# A nanobody against Maturase K, side chain by side chain

The surface this nanobody covers on Maturase K from Rotaria is built mostly of strands and their neighboring loops. Charged side chains cluster at one end, aromatic rings occupy the middle, and a strand edge with hydrophobic neighbors lies at the other end.

Target sequence: MLNLEELTLFISVIRSDTPYIDGNQLYDKVLNYMPRLNKFIFSIRTRIMNDYCNAIISLPSNSDIRNSFIKRGIHSIDTYADDQLINNRGNCHVYSLPYEFQEFLFMSNCFQGGNFDKVRLLSMDDIRPFEHELFKIIAKDFPFLQQLSIYNDKAQKNKQHYSSTLITFNHLFKLNLFCAHHDYIIQFLSENNTCLPCLTNLIIIYERLRIITHDFTNDMTRRNCTKIKSLVTCQPLVGTQNFYSYFPSL

Starting nanobody: EVQLVESGGGVVQPGGSLRLSCAASGFTFNLNIMYWYRQAAGIERELIASIIGYSHTTYVDSVKGRFTISRDNSENTMYLQMNSLRAEDTGLYYCASTQLISVGEPFPDYLYWGQGTLVTVSS

Modelled complex:
């Protein structure tokens, strides 16, 4: 370790009663032992899951976290962090720029954009609902995204304000909505909201899709489903004639 | 092959705490709904907690406020933190996961199961 000149870290840490990992902790526990280090590429996620703790945790601001890295000479970074626990949850993501990893995991509503041309896989997880405007940012800032997973069981608040402008994911071939509220099924599969020209793999709770499509009799999601070759679910199903017309490439 | 391996069971006094772990392999961990079940002697397995993603949890009334389910997808591990344990919590604890299959493939069973870990609450 004392002779190490390059370090790459891609880590996620769960904490229950301590604040986010910052530049001071990283220096004290890791970087201080690497005096010859001259290249540091990283993505560090801290998730606080305080379900059974009776302590109140004071969280650093996003600026506090950024400054802790700058103070240690690490300037090409970006970060987003929850500044309060919501339902005993908090998320912080700090990473080096340019972002070099193909995966961007556990994005929260605190994400504010950036340039992520190398990212192919995105997962989004928050107890607050994800709204349409965030997905517009995602489509712009992750132009080569291939796989998307949504972990959010909360209804969207702004359903009636969907833009008439379609959101397009030009390279997205795999969509995981298994752990998503049905509003996200409408968000991503309705032809009025999203265009998914490459979608071939869908992971979903079948019953949610059946209800939204009225047993596959309406056309709301039909265009985005025409190229699906793999439909993954957790329950047996008996396919009807309407179902197979909806999924002609199965 | 799919494996779920529980650990962390043991003997504890009333009011004590235990943390159970369920290490998962052989599937894409973050795509599944994960469960904890328990089975007291002579009784059917009962669902006690479930988790979807990182934050959507449900609990049976008898454990609400005392037990906390969580998961770490980076380590393919689910946890059950059990606090304020009571004699009635004694039993064999199983983790379970949904099966995810492609439409058109045979559907063999409803859930993947671990082998169980024993929790004994006694003075």

All structures and binding effects here are computed, and none has been measured. Residues are numbered sequentially along each chain, without an antibody numbering scheme. Each candidate is built on and compared with the template, the best design so far.

## CDR2 and the charged and aromatic patches

Against this target, Y54V is predicted to be favorable. The tyrosine, in the binder's second binding loop (CDR2), lies against target R47, F106 and D125 and hydrogen-bonds to R47. Valine gives up that bond but keeps all three neighbors and the backbone hydrogen bond to D125, while binder T57 gains a bond to target R89. The smaller side chain may let the loop settle more comfortably. V54 enters the template.

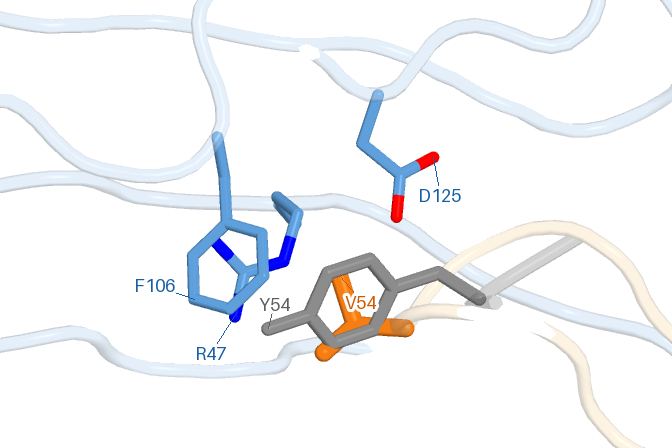
Y54V beside target R47, F106 and D125, with the old side chain in gray, the new one in orange and target residues in blue. Here and below, any dashes link polar atoms that lie close in one sampled model; the discussion ignores those that don't recur across predictions.

The computed binding outlook for I52F is strongly positive. Isoleucine at this CDR2 position touches target C179, whereas phenylalanine also reaches Y151 and D153. Nearby, binder H56 trades its hydrogen bond to target D153 for one to D125, and its contact with N152 for one with Y151. The broad ring probably fills space that isoleucine leaves open. F52 is carried forward.

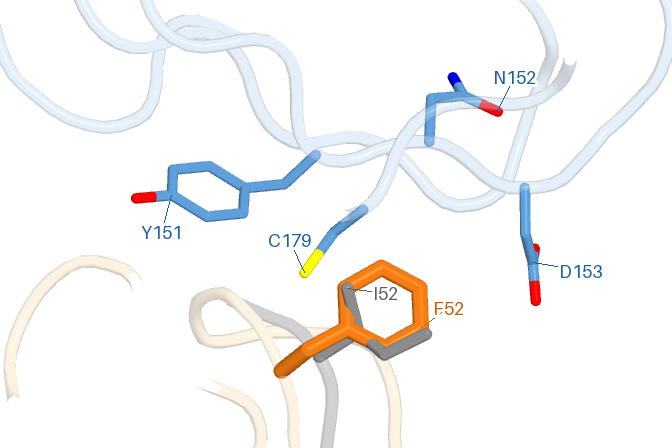
I52F with target Y151, N152, D153 and C179.

With F52R and L100I together, the binder's predicted hold on the target is far looser. In the template, F52 covers target Y151, D153 and C179, and L100 in CDR3 rests on target F178. The candidate cannot be placed reliably on the target, so its new contacts are unknown. A flexible cation may replace the ring poorly, or isoleucine's branching may fit badly against F178; the pair does not separate these possibilities. Neither substitution is kept.

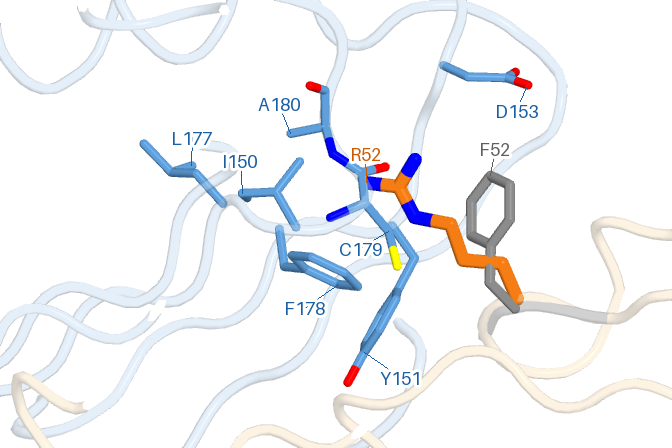
F52R overlaid on the template's pose, near target Y151, D153, F178 and C179.

The call for S55K is that predicted binding is sharply down. This CDR2 serine hydrogen-bonds to target D125 through its side chain, and to R89 and D125 through its backbone. Lysine might seem a natural partner for aspartate, but no dependable complex emerges. It is probably too long for the serine's bond, and it brings positive charge near target R47 and R89. S55 stays.

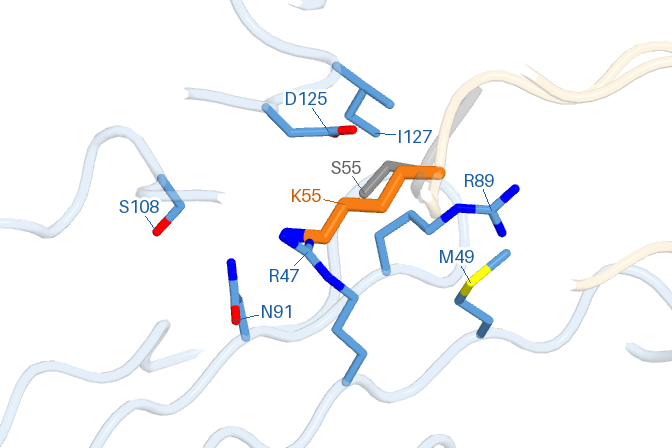
S55K overlaid on the template's pose, near target R47, R89, D125 and I127.

## CDR3 along the strand edge and adjoining loop

Judged against the template, the expected effect of L100V with I101M is a large reduction in binding. Binder L100 contacts target F178, while I101 pairs backbone to backbone with target T233. The candidate's placement is uncertain. Valine may fall short of the ring, and methionine, lacking isoleucine's beta branch, may hold the extended backbone less well. Both are dropped, with neither singled out.

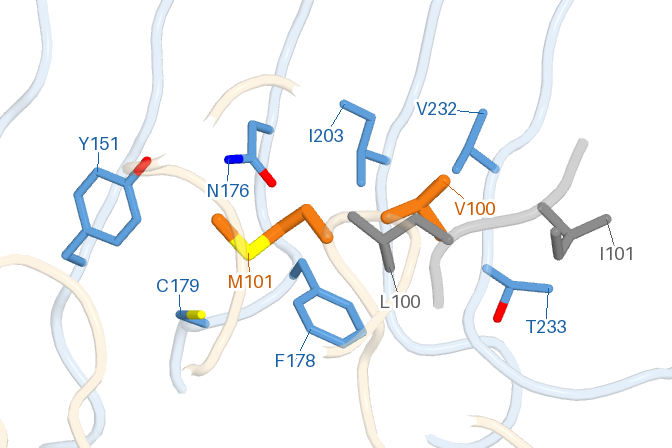
L100V and I101M overlaid on the template's pose, near target F178, V232 and T233.

The thing to know about F107Y is that it leaves the predicted interaction about the same. Phenylalanine touches target C234, Q235 and P236, and tyrosine retains the last two. Either ring seems able to lie against this loop, and the added hydroxyl finds no evident partner. The template keeps F107.

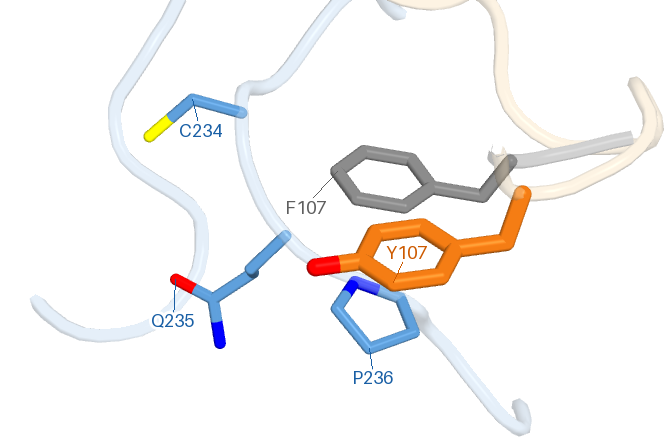
F107Y with target C234, Q235 and P236.

For binding to the target, Y110I is modelled as highly unfavorable. The template's tyrosine leans on target Q235 and P236, and with isoleucine no trustworthy arrangement is found. Aromatic faces often stack well on proline, which a branched aliphatic group may be unable to imitate. Y110 remains.

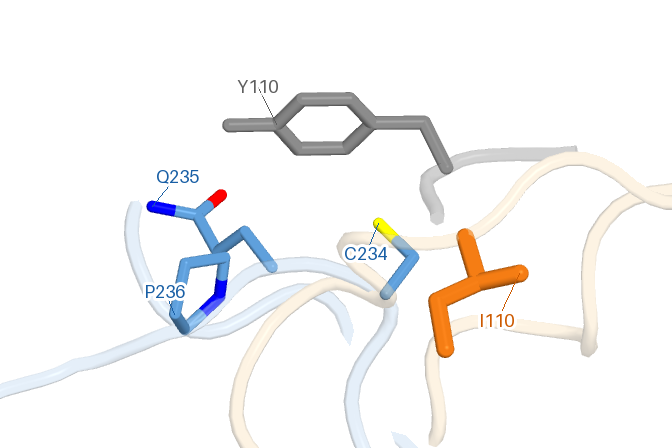
Y110I overlaid on the template's pose, near target C234, Q235 and P236.

## The polar contacts of CDR2

The predicted binding outlook for H56R is strongly negative. Histidine hydrogen-bonds to target D125 and to the backbone of D126 and Y151, while nestling against I127 and Y151. The arginine candidate has no well-defined position on the target. Although its charge suits the acidic neighbors, the site appears to depend on the spacing of bonds around a compact ring. H56 is retained.

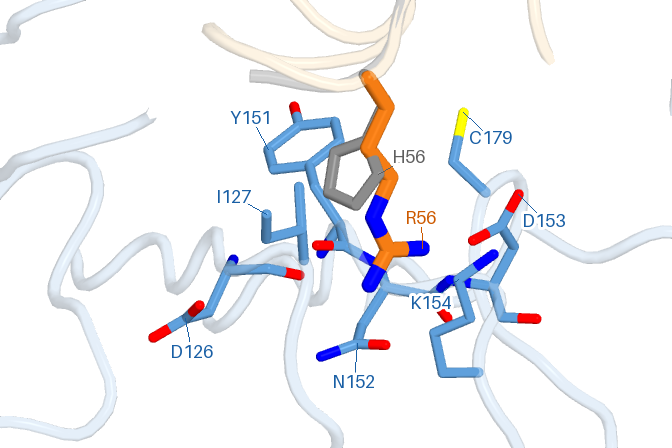
H56R overlaid on the template's pose, near target D126, I127, Y151 and D153.

Combining V54Y with S55G makes the modelled hold much looser. Binder V54 sits against target R47, F106 and D125, and S55 bonds to R89 and D125; their replacements cannot be located with confidence. Tyrosine already ranks below valine in an earlier background, and glycine removes a hydroxyl while freeing the backbone, so both may contribute. The template is unchanged.

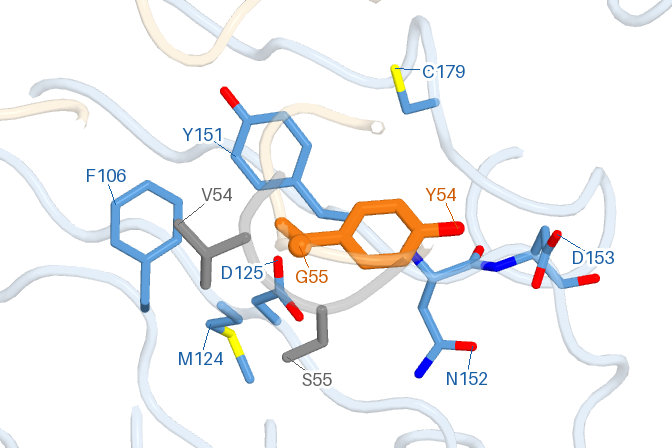
V54Y and S55G overlaid on the template's pose, near target F106, D125 and Y151.

## CDR1 and CDR2 across the central strands

For N30D with L31V, the call is that computed binding is up. In CDR1, aspartate keeps the backbone hydrogen bond that asparagine makes to target Y151. Valine keeps leucine's contact with target I203 and adds N176. A snugger fit could explain the gain, but the new charge may also matter, so the credit belongs to the pair. Both substitutions join the template.

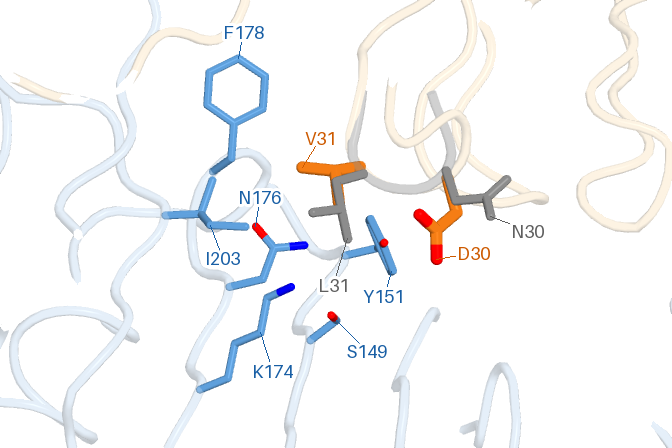
N30D and L31V with target Y151, K174, N176 and I203.

Relative to this template, the predicted effect of S55D with H56N is a steep reduction in binding. Both original CDR2 side chains hydrogen-bond to target D125, and the candidate yields no reliable complex. Aspartate would plausibly repel D125, while asparagine may lose the histidine ring's contact with target I127 and Y151. Neither is adopted.

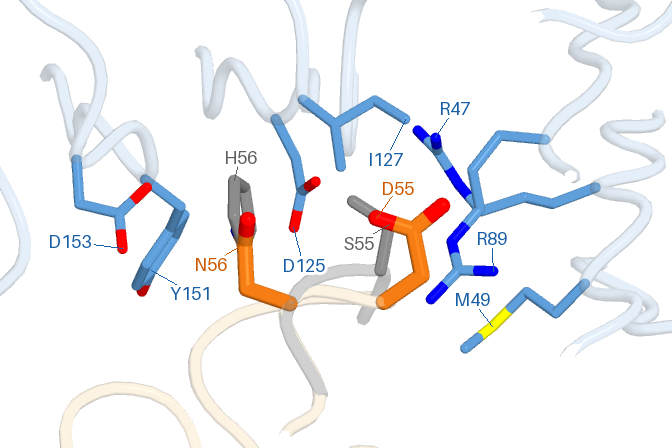
S55D and H56N overlaid on the template's pose, near target R89, D125, I127 and Y151.

What matters about G53D is that it greatly weakens the predicted interaction. This CDR2 glycine only grazes target D125 and Y151, and the candidate's placement is unresolved, so contacts alone explain little. There may be no room for a side chain, especially an acidic one near D125, or the loop may need glycine's backbone freedom. G53 stays.

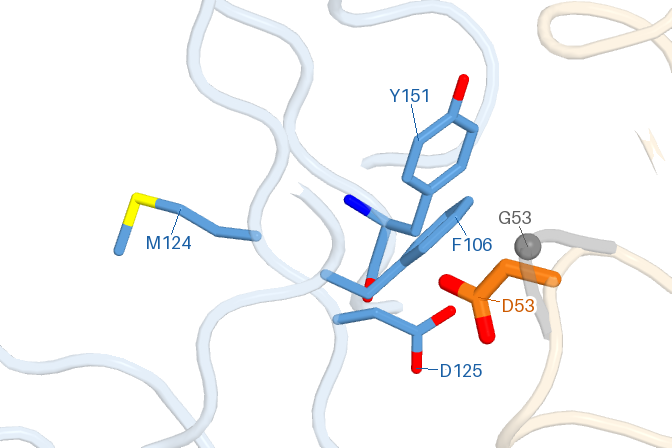
G53D overlaid on the template's pose, near target F106, D125 and Y151.

## Contacts with the target's proline and aromatic rings

Against the target, Y110P is computed to be very unfavorable. It removes the CDR3 ring that meets target Q235 and P236, and no convincing complex results. Proline may also distort the loop, but since isoleucine fares badly here too, loss of the tyrosine is the simpler shared explanation. The template keeps Y110.

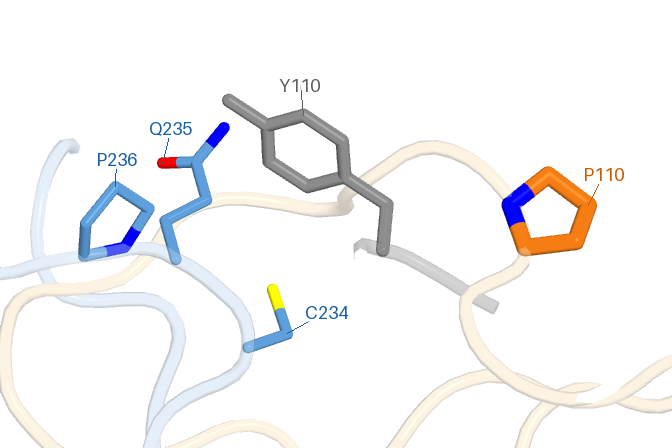
Y110P overlaid on the template's pose, near target C234, Q235 and P236.

For I33Y with L100F, the expected binding outlook is strongly negative. Binder I33 in CDR1 touches target F178 and C179, and L100 in CDR3 touches F178 and C234. The new contacts are uncertain, but two larger rings converging on F178 could crowd it. Either substitution might be responsible, and both are set aside.

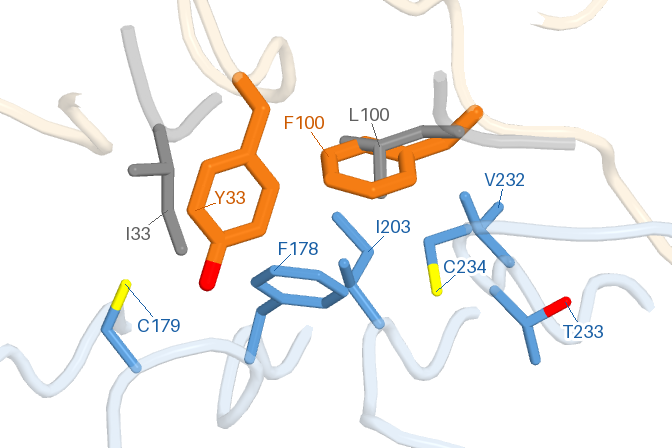
I33Y and L100F with target F178, C179 and C234.

After F52S, the binder's predicted hold is far looser. Serine is probably too small and polar to span target Y151, D153 and C179 as the CDR2 phenylalanine does, and the candidate lacks a credible bound position. This single substitution supports the inference from I52F that broad nonpolar coverage matters here. F52 remains.

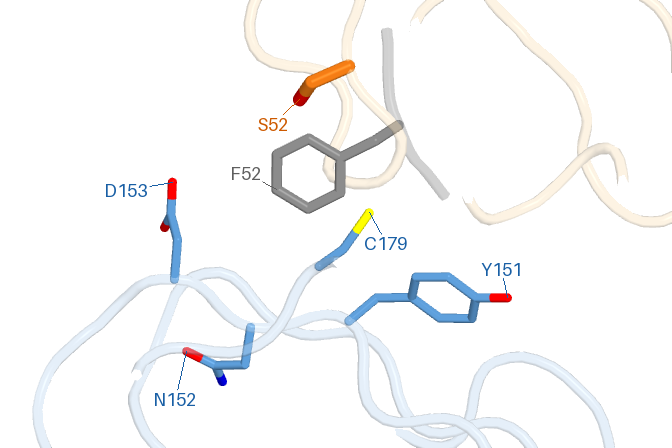
F52S with target Y151, N152, D153 and C179.

The call for F52N with G53F is that modelled binding is far down. The pair removes the ring lying on target Y151, D153 and C179 and adds one where glycine just brushes D125 and Y151. No reliable placement shows the consequences, but a ring at the neighboring position apparently does not compensate and may itself clash. Neither is kept.

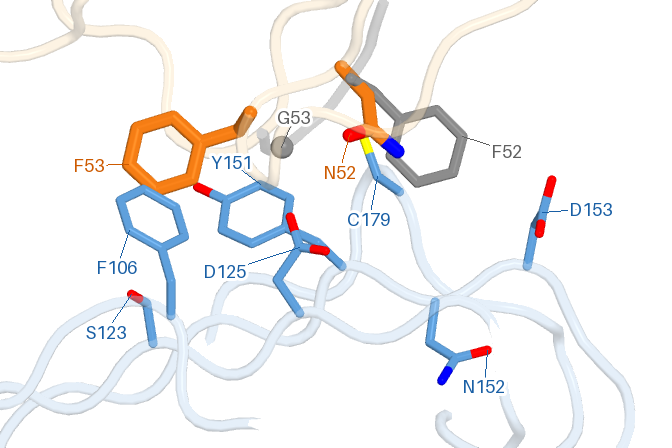
F52N and G53F overlaid on the template's pose, near target D125, Y151, D153 and C179.

## The whole interface

The best design carries N30D, L31V, I52F and Y54V. It is predicted to bind far better than the starting nanobody, and its interface is modelled with confidence.

Final sequence: EVQLVESGGGVVQPGGSLRLSCAASGFTFDVNIMYWYRQAAGIERELIASIFGVSHTTYVDSVKGRFTISRDNSENTMYLQMNSLRAEDTGLYYCASTQLISVGEPFPDYLYWGQGTLVTVSS

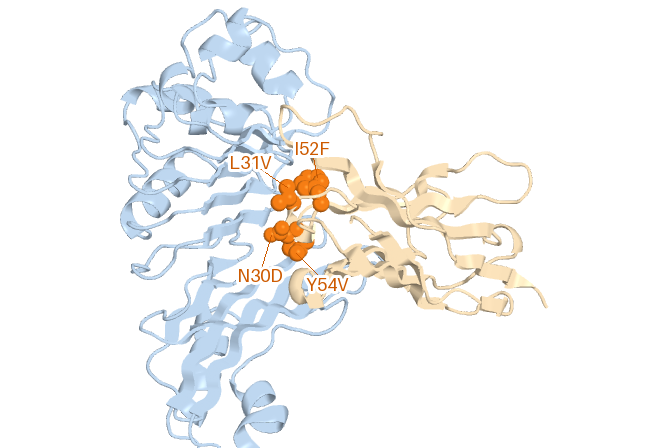
The final complex, with the target in pale blue, the binder in pale orange and side chains that differ from the start as orange spheres.

The predictions favor a closely fitted CDR2. That means phenylalanine at binder position 52 over target Y151, D153 and C179, glycine at 53, a compact valine at 54, and serine and histidine at 55 and 56 to hydrogen-bond with target D125. In CDR1 they favor D30 and V31 as a pair.

They also favor keeping the medium-sized aliphatic side chains of binder I33 and L100 around target F178, although these positions are varied only in combinations. Binder I101 and V103 supply backbone pairing with target T233 and L231. Beside target P236, the preference is for tyrosine at binder position 110, while 107 accepts phenylalanine or tyrosine.

The predictions argue against adding charge at binder positions 53, 55 or 56, even where an opposite charge lies nearby, against removing the rings at 52 or 110, and against enlarging 33 and 100 together.